Substitutions in a minibinder against a gamma-butyrobetaine hydroxylase-like domain

A strand tyrosine, contacted by both helices of a 74-residue minibinder, was the most distinctive residue of the site on the target, a gamma-butyrobetaine hydroxylase-like N-terminal domain-containing protein from Planctomycetota. All structures and binding changes were computed, and none was measured in the laboratory.

Target sequence: MIPQPTELKLLNPDTLQIAWNDGLVGRITIRELRENCPCANCIEKRSKPEPIALLPILKAEETQPLRITKMDPQGRYAYAIDFSDGHNTGLFTLDLLRELGEVVGDEGIGE

Starting binder: GPEEDLKDLKKIAKILFGQIKQTIKKGSSTAAKVIGELLYMLGIVVENFLLDHPGMAEEAIKVVKDTFDEIINN

This is the structural model for those sequences.
Amino acid sequence: MIPQPTELKLLNPDTLQIAWNDGLVGRITIRELRENCPCANCIEKRSKPEPIALLPILKAEETQPLRITKMDPQGRYAYAIDFSDGHNTGLFTLDLLRELGEVVGDEGIGE
Amino acid sequence: GPEEDLKDLKKIAKILFGQIKQTIKKGSSTAAKVIGELLYMLGIVVENFLLDHPGMAEEAIKVVKDTFDEIINN
Repeated sequence: MIPQPTELKLLNPDTLQIAWNDGLVGRITIRELRENCPCANCIEKRSKPEPIALLPILKAEETQPLRITKMDPQGRYAYAIDFSDGHNTGLFTLDLLRELGEVVGDEGIGE
Repeated sequence: GPEEDLKDLKKIAKILFGQIKQTIKKGSSTAAKVIGELLYMLGIVVENFLLDHPGMAEEAIKVVKDTFDEIINN
């Protein structure tokens, strides 16, 4: 059985928490989601070597708070996530969302 | 049901093949890696569909092939 989200909750403006039907709870920052966006342009950007002269490039969207503006389920397989920087091509599979999540305290699970 | 899940599979395939088409058109040195990762994502979605609907492999393959023809060949 493929794990399915049972709850998606913004703990604060910067952190998405996802609970899964197998009891796992994961937390992902909005920045982490955006930096790991699996769209073609984002994959390409991550695949290129860094230039030798690594001058800081400050875009308008990098100086503004990053927020999720829309999360639409795509059937039972993915979420389409739009970001406040105008990025709206992110199709995040459930497998990716689970992989990106930092597992939240299992202090009670260990009994 | 399975008909709605097939429609959702087609919708996702359209998105991914659309991005593959744009990657081919761009023709950068990283295109093969980008296309490979997009195909891997599609493979994950198809696999998840078939775990829910194990008898529908032919239908899933048809949806993917029809979508490829629709998006890539047009």

Besides this tyrosine, Tyr77, the target offered nonpolar surface at Pro38, Ala40, Ile43 and Leu91, and charges at Glu44, Lys48, Arg76 and Asp95. Each variant carried one binder substitution and was compared with the template, the best design up to that point.

1. The Ser28→Lys variant was predicted to bind about as tightly as the template. In this binder loop, a hydrogen bond to target Glu44 gave way to packing and a salt bridge, and binder Lys26 gained a hydrogen bond to target Asn41. Repulsion from nearby target Lys48 may have offset these gains. Serine was retained.

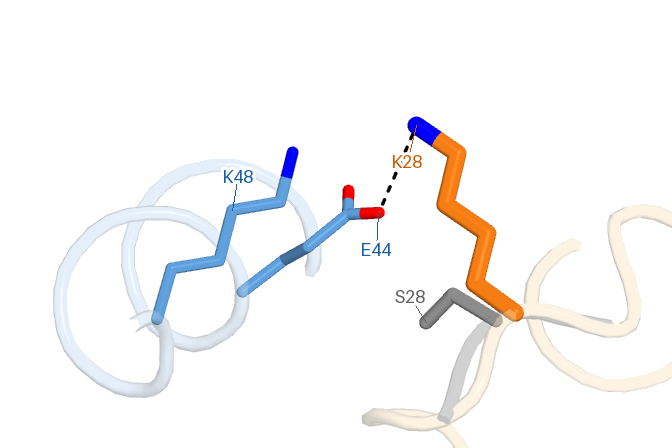
Ser28→Lys with target Glu44 and Lys48, showing the old side chain in gray, the new one in orange and target residues in blue. Only one of the repeated predictions is pictured each time, with dashes for its possible hydrogen bonds; the text follows the consensus of the predictions, so the two can differ.

2. Lys33→Ile, in helix 2, appeared neutral for predicted binding and was not adopted. Both side chains rested against target Ser47, suggesting that this contact did not need a charge.

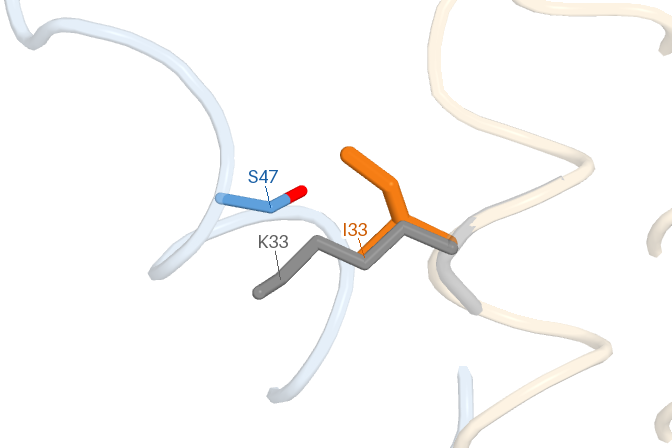
Lys33→Ile with target Ser47.

3. With Leu16→Tyr, in helix 1, the complex was predicted to be more stable, and this variant became the template. Both residues lay against target Leu91. The ring may have covered that leucine better, although the unchanged contact partner did not explain the gain.

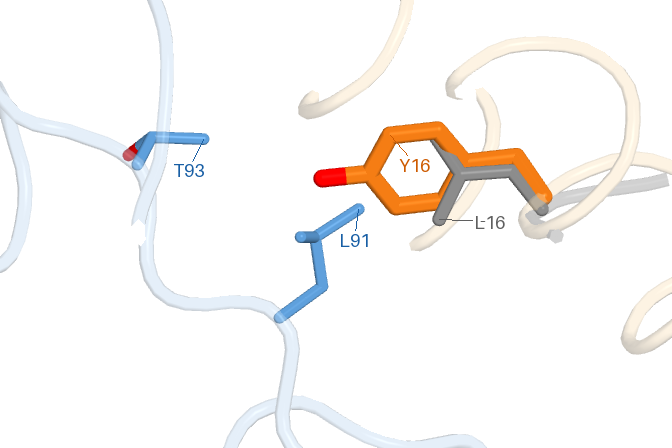
Leu16→Tyr with target Leu91 and Thr93.

4. The Lys11→Phe variant was predicted to bind less tightly than the template and was set aside. The helix 1 lysine only grazed target Gln74, whereas phenylalanine packed against it. A nonpolar ring was perhaps a poorer neighbour for the glutamine amide than a flexible, charged chain.

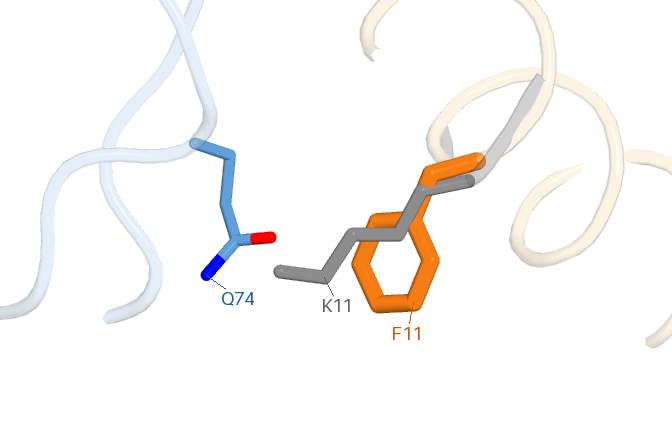
Lys11→Phe with target Gln74.

5. Asn48→Phe, in helix 2, appeared to weaken predicted binding and was dropped. Phenylalanine preserved packing on target Ile2 and Tyr77 and also reached Leu94, but lost the hydrogen bond to target Asp95. The extra nonpolar contact probably did not compensate for leaving that carboxylate without its donor.

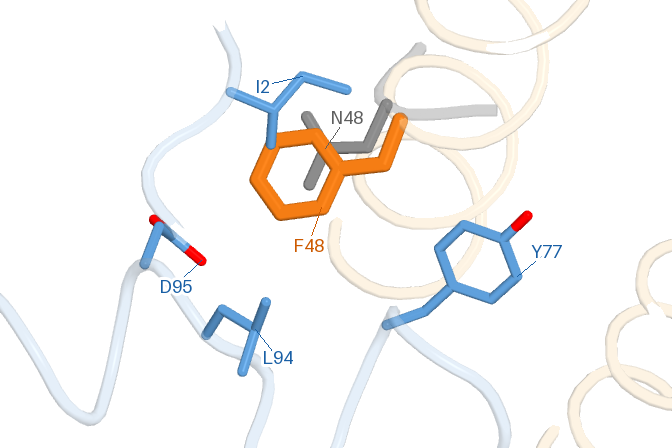
Asn48→Phe with target Ile2, Tyr77, Leu94 and Asp95.

6. With Val34→Thr, in helix 2, the complex was expected to be about as stable as before. Threonine still met target Ala40 and Ile43 but no longer packed against Glu44. Its valine-like size and branching likely preserved the fit. Valine was retained.

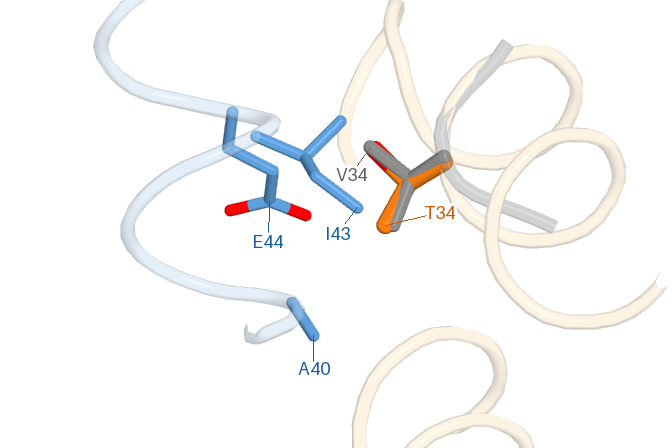
Val34→Thr with target Ala40, Ile43 and Glu44.

7. The Tyr16→Phe variant was predicted to bind less tightly than the template, so tyrosine stayed. Both rings packed against target Leu91. Because tyrosine outperformed both leucine and phenylalanine, its hydroxyl appeared to matter, although no hydrogen bond to the target was identified to explain why.

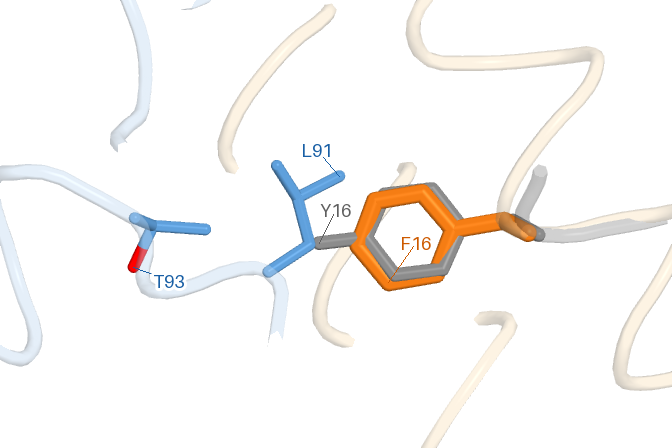
Tyr16→Phe with target Leu91 and Thr93.

8. Val34→Trp weakened predicted binding severely and was rejected. Valine had nestled against target Ala40, Ile43 and Glu44, whereas the tryptophan variant could not be placed reliably on the target. Since threonine was tolerated, the indole was probably too bulky for this space.

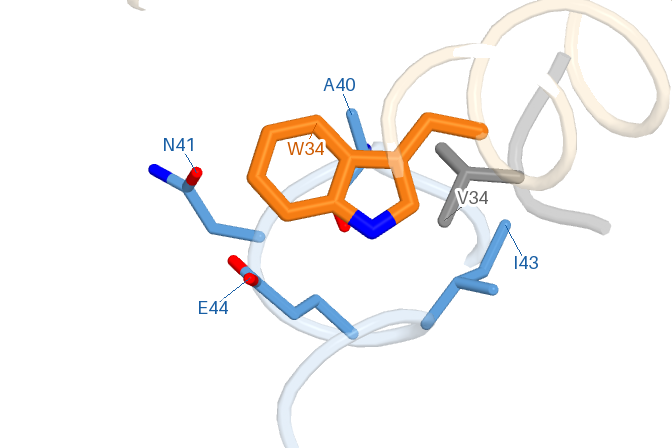
Val34→Trp with target Ala40, Asn41, Ile43 and Glu44.

9. With Ile15→Val, in helix 1, the computed stability of the complex was essentially unchanged. The shorter side chain still reached target Leu91, so the missing carbon seemed to contribute little. Isoleucine was retained.

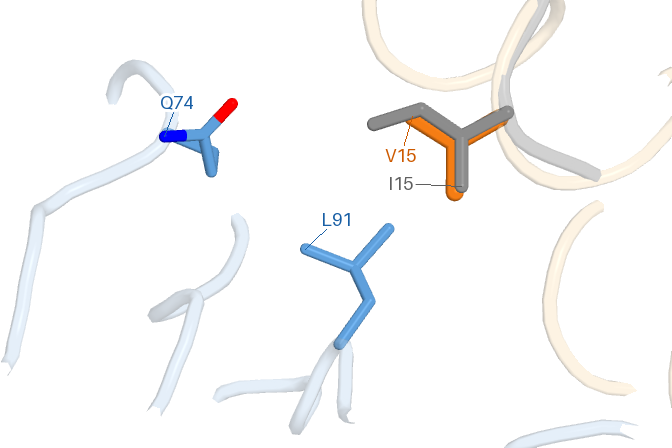
Ile15→Val with target Gln74 and Leu91.

10. The Met41→Gln variant was predicted to bind more tightly and became the template. The helix 2 methionine had packed against Pro38 in a target loop, whereas glutamine formed a hydrogen bond to that residue's backbone. An amide of similar reach plausibly satisfied the proline carbonyl, as methionine could not.

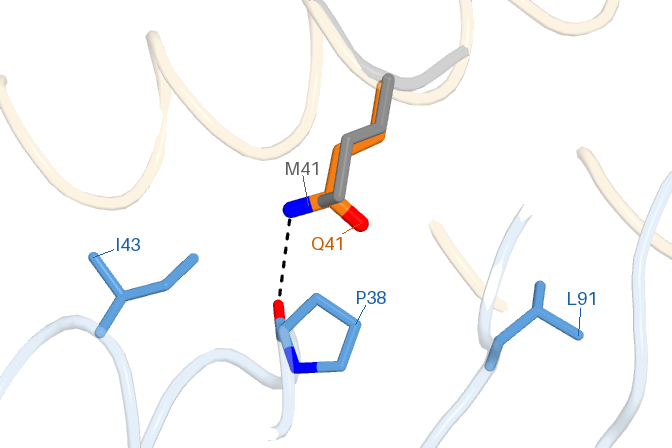
Met41→Gln with target Pro38, Ile43 and Leu91.

11. Leu51→Glu, in helix 2, left predicted binding about the same and was not adopted. Leucine only brushed target Ile2, and glutamate made similarly faint contact with target Met1 and Ile2. The position was probably too peripheral for the charge to matter.

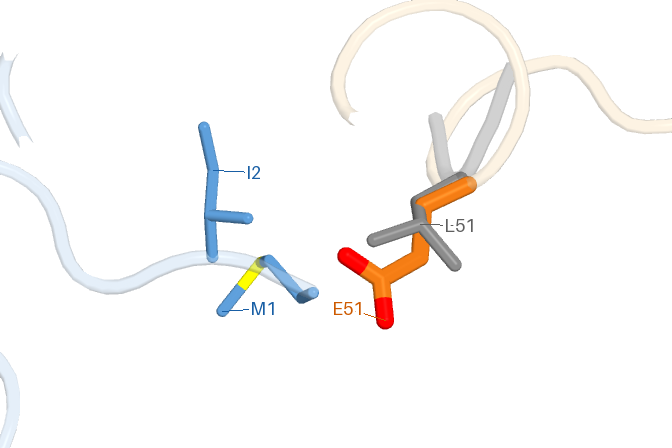
Leu51→Glu with target Met1 and Ile2.

12. With Lys26→Asn, in helix 1, the complex was predicted to be about as stable as before. Lysine had packed against target Glu44 and formed a salt bridge with it, while asparagine made no persistent target contact. The ion pair therefore seemed dispensable, although lysine remained in the template.

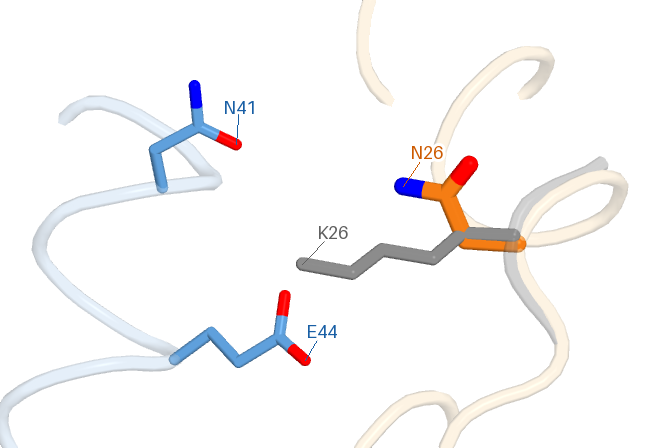
Lys26→Asn with target Asn41 and Glu44.

13. The Glu37→Met variant was expected to bind about as tightly as the template and was not carried forward. Both residues at this helix 2 position lay against target Ile43. Glutamate's methylene groups may already have supplied the useful nonpolar contact.

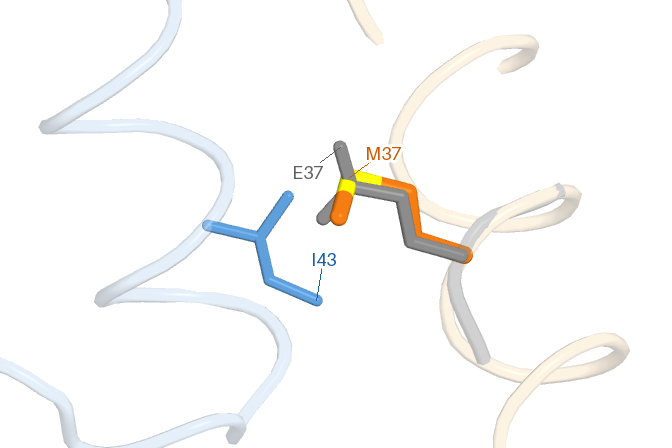
Glu37→Met with target Ile43.

14. Glu37→Gln appeared neutral for predicted binding, and glutamate stayed. Packing on target Ile43 persisted, while binder Lys26 ceased to pack against target Glu44. Charged, polar and nonpolar chains of similar length thus seemed interchangeable here.

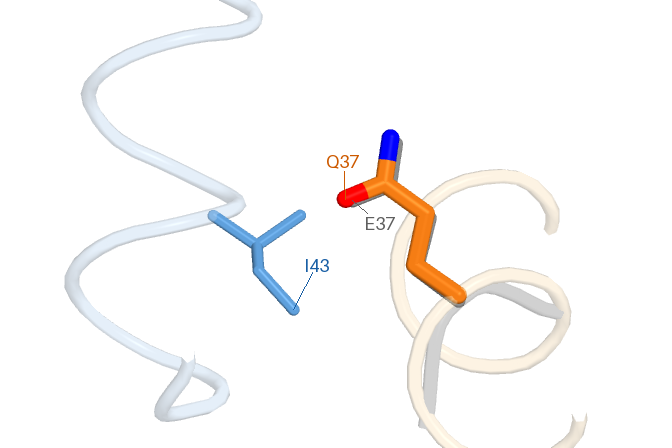
Glu37→Gln with target Ile43.

15. With Asp8→His, in helix 1, the complex was predicted to be less stable, and aspartate was retained. Aspartate lay against target Gly75, and histidine touched both Gly75 and Gln74. The added contact did not account for the decline, which may have reflected extra bulk or the loss of negative charge near the target loop bearing Arg76.

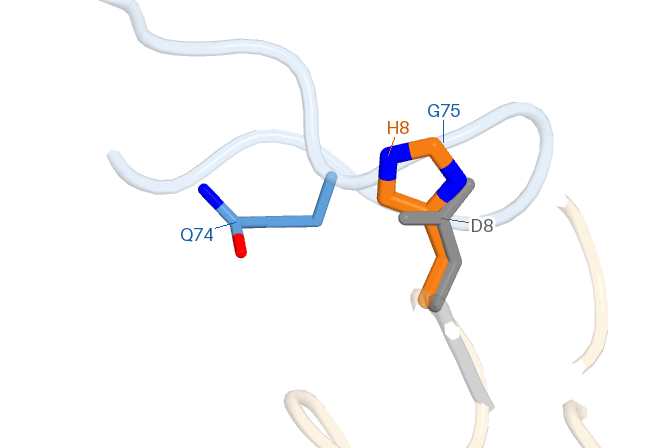
Asp8→His with target Gln74 and Gly75.

16. The His53→Leu variant was predicted to bind more tightly and became the template. Histidine, in the loop after helix 2, had only skimmed target Arg76 and Tyr77, and leucine made no lasting target contact. Elsewhere, binder Asp5 gained a hydrogen bond to target Tyr77, binder Asp8 packed against that ring, and binder Asp52 packed against target Arg76. The benefit was probably indirect, with these acidic residues settling closer once histidine was gone.

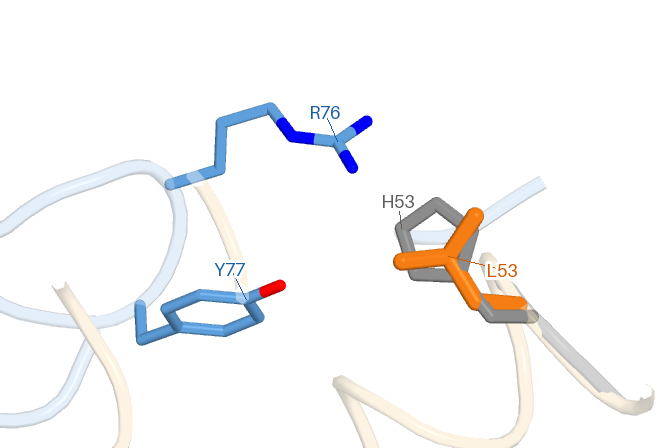
His53→Leu with target Arg76 and Tyr77.

The best design overall carried Leu16→Tyr/Met41→Gln/His53→Leu. It was predicted to bind far better than the starting binder, and its interface was modelled with confidence.

Final binder: GPEEDLKDLKKIAKIYFGQIKQTIKKGSSTAAKVIGELLYQLGIVVENFLLDLPGMAEEAIKVVKDTFDEIINN

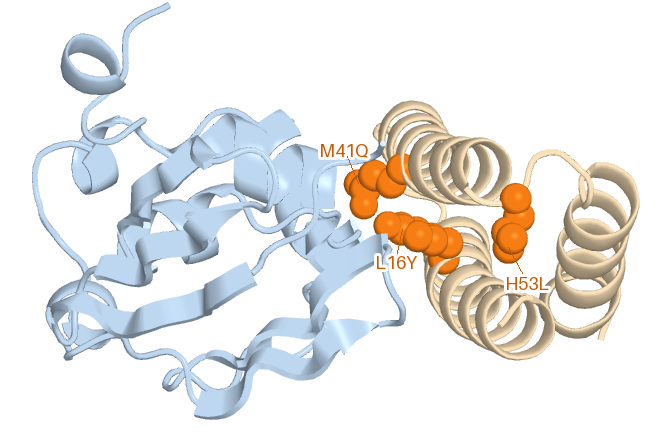
The final complex, with the target in pale blue, the binder in pale orange and side chains that differ from the start as orange spheres.

The predictions favored a binder that enclosed target Tyr77 with nonpolar Ile12, Val45 and Phe49, and placed acidic Asp5 and Asp52 against target Arg76, although these five positions were not varied. Where alternatives were tested, the preferred binder residues were tyrosine at 16 against target Leu91, glutamine at 41 for the target Pro38 backbone, asparagine at 48 for target Asp95, and a small, branched side chain at 34 against target Ala40 and Ile43. Leucine at 53 seemed to help indirectly. Binder positions 15, 26, 28, 33, 37 and 51 tolerated the changes tried, and salt bridges to target Glu44 offered no clear advantage. The predictions disfavored removing the hydroxyl at binder position 16, introducing rings at 8, 11 or 48 despite their added contacts, and above all placing a bulky side chain at 34.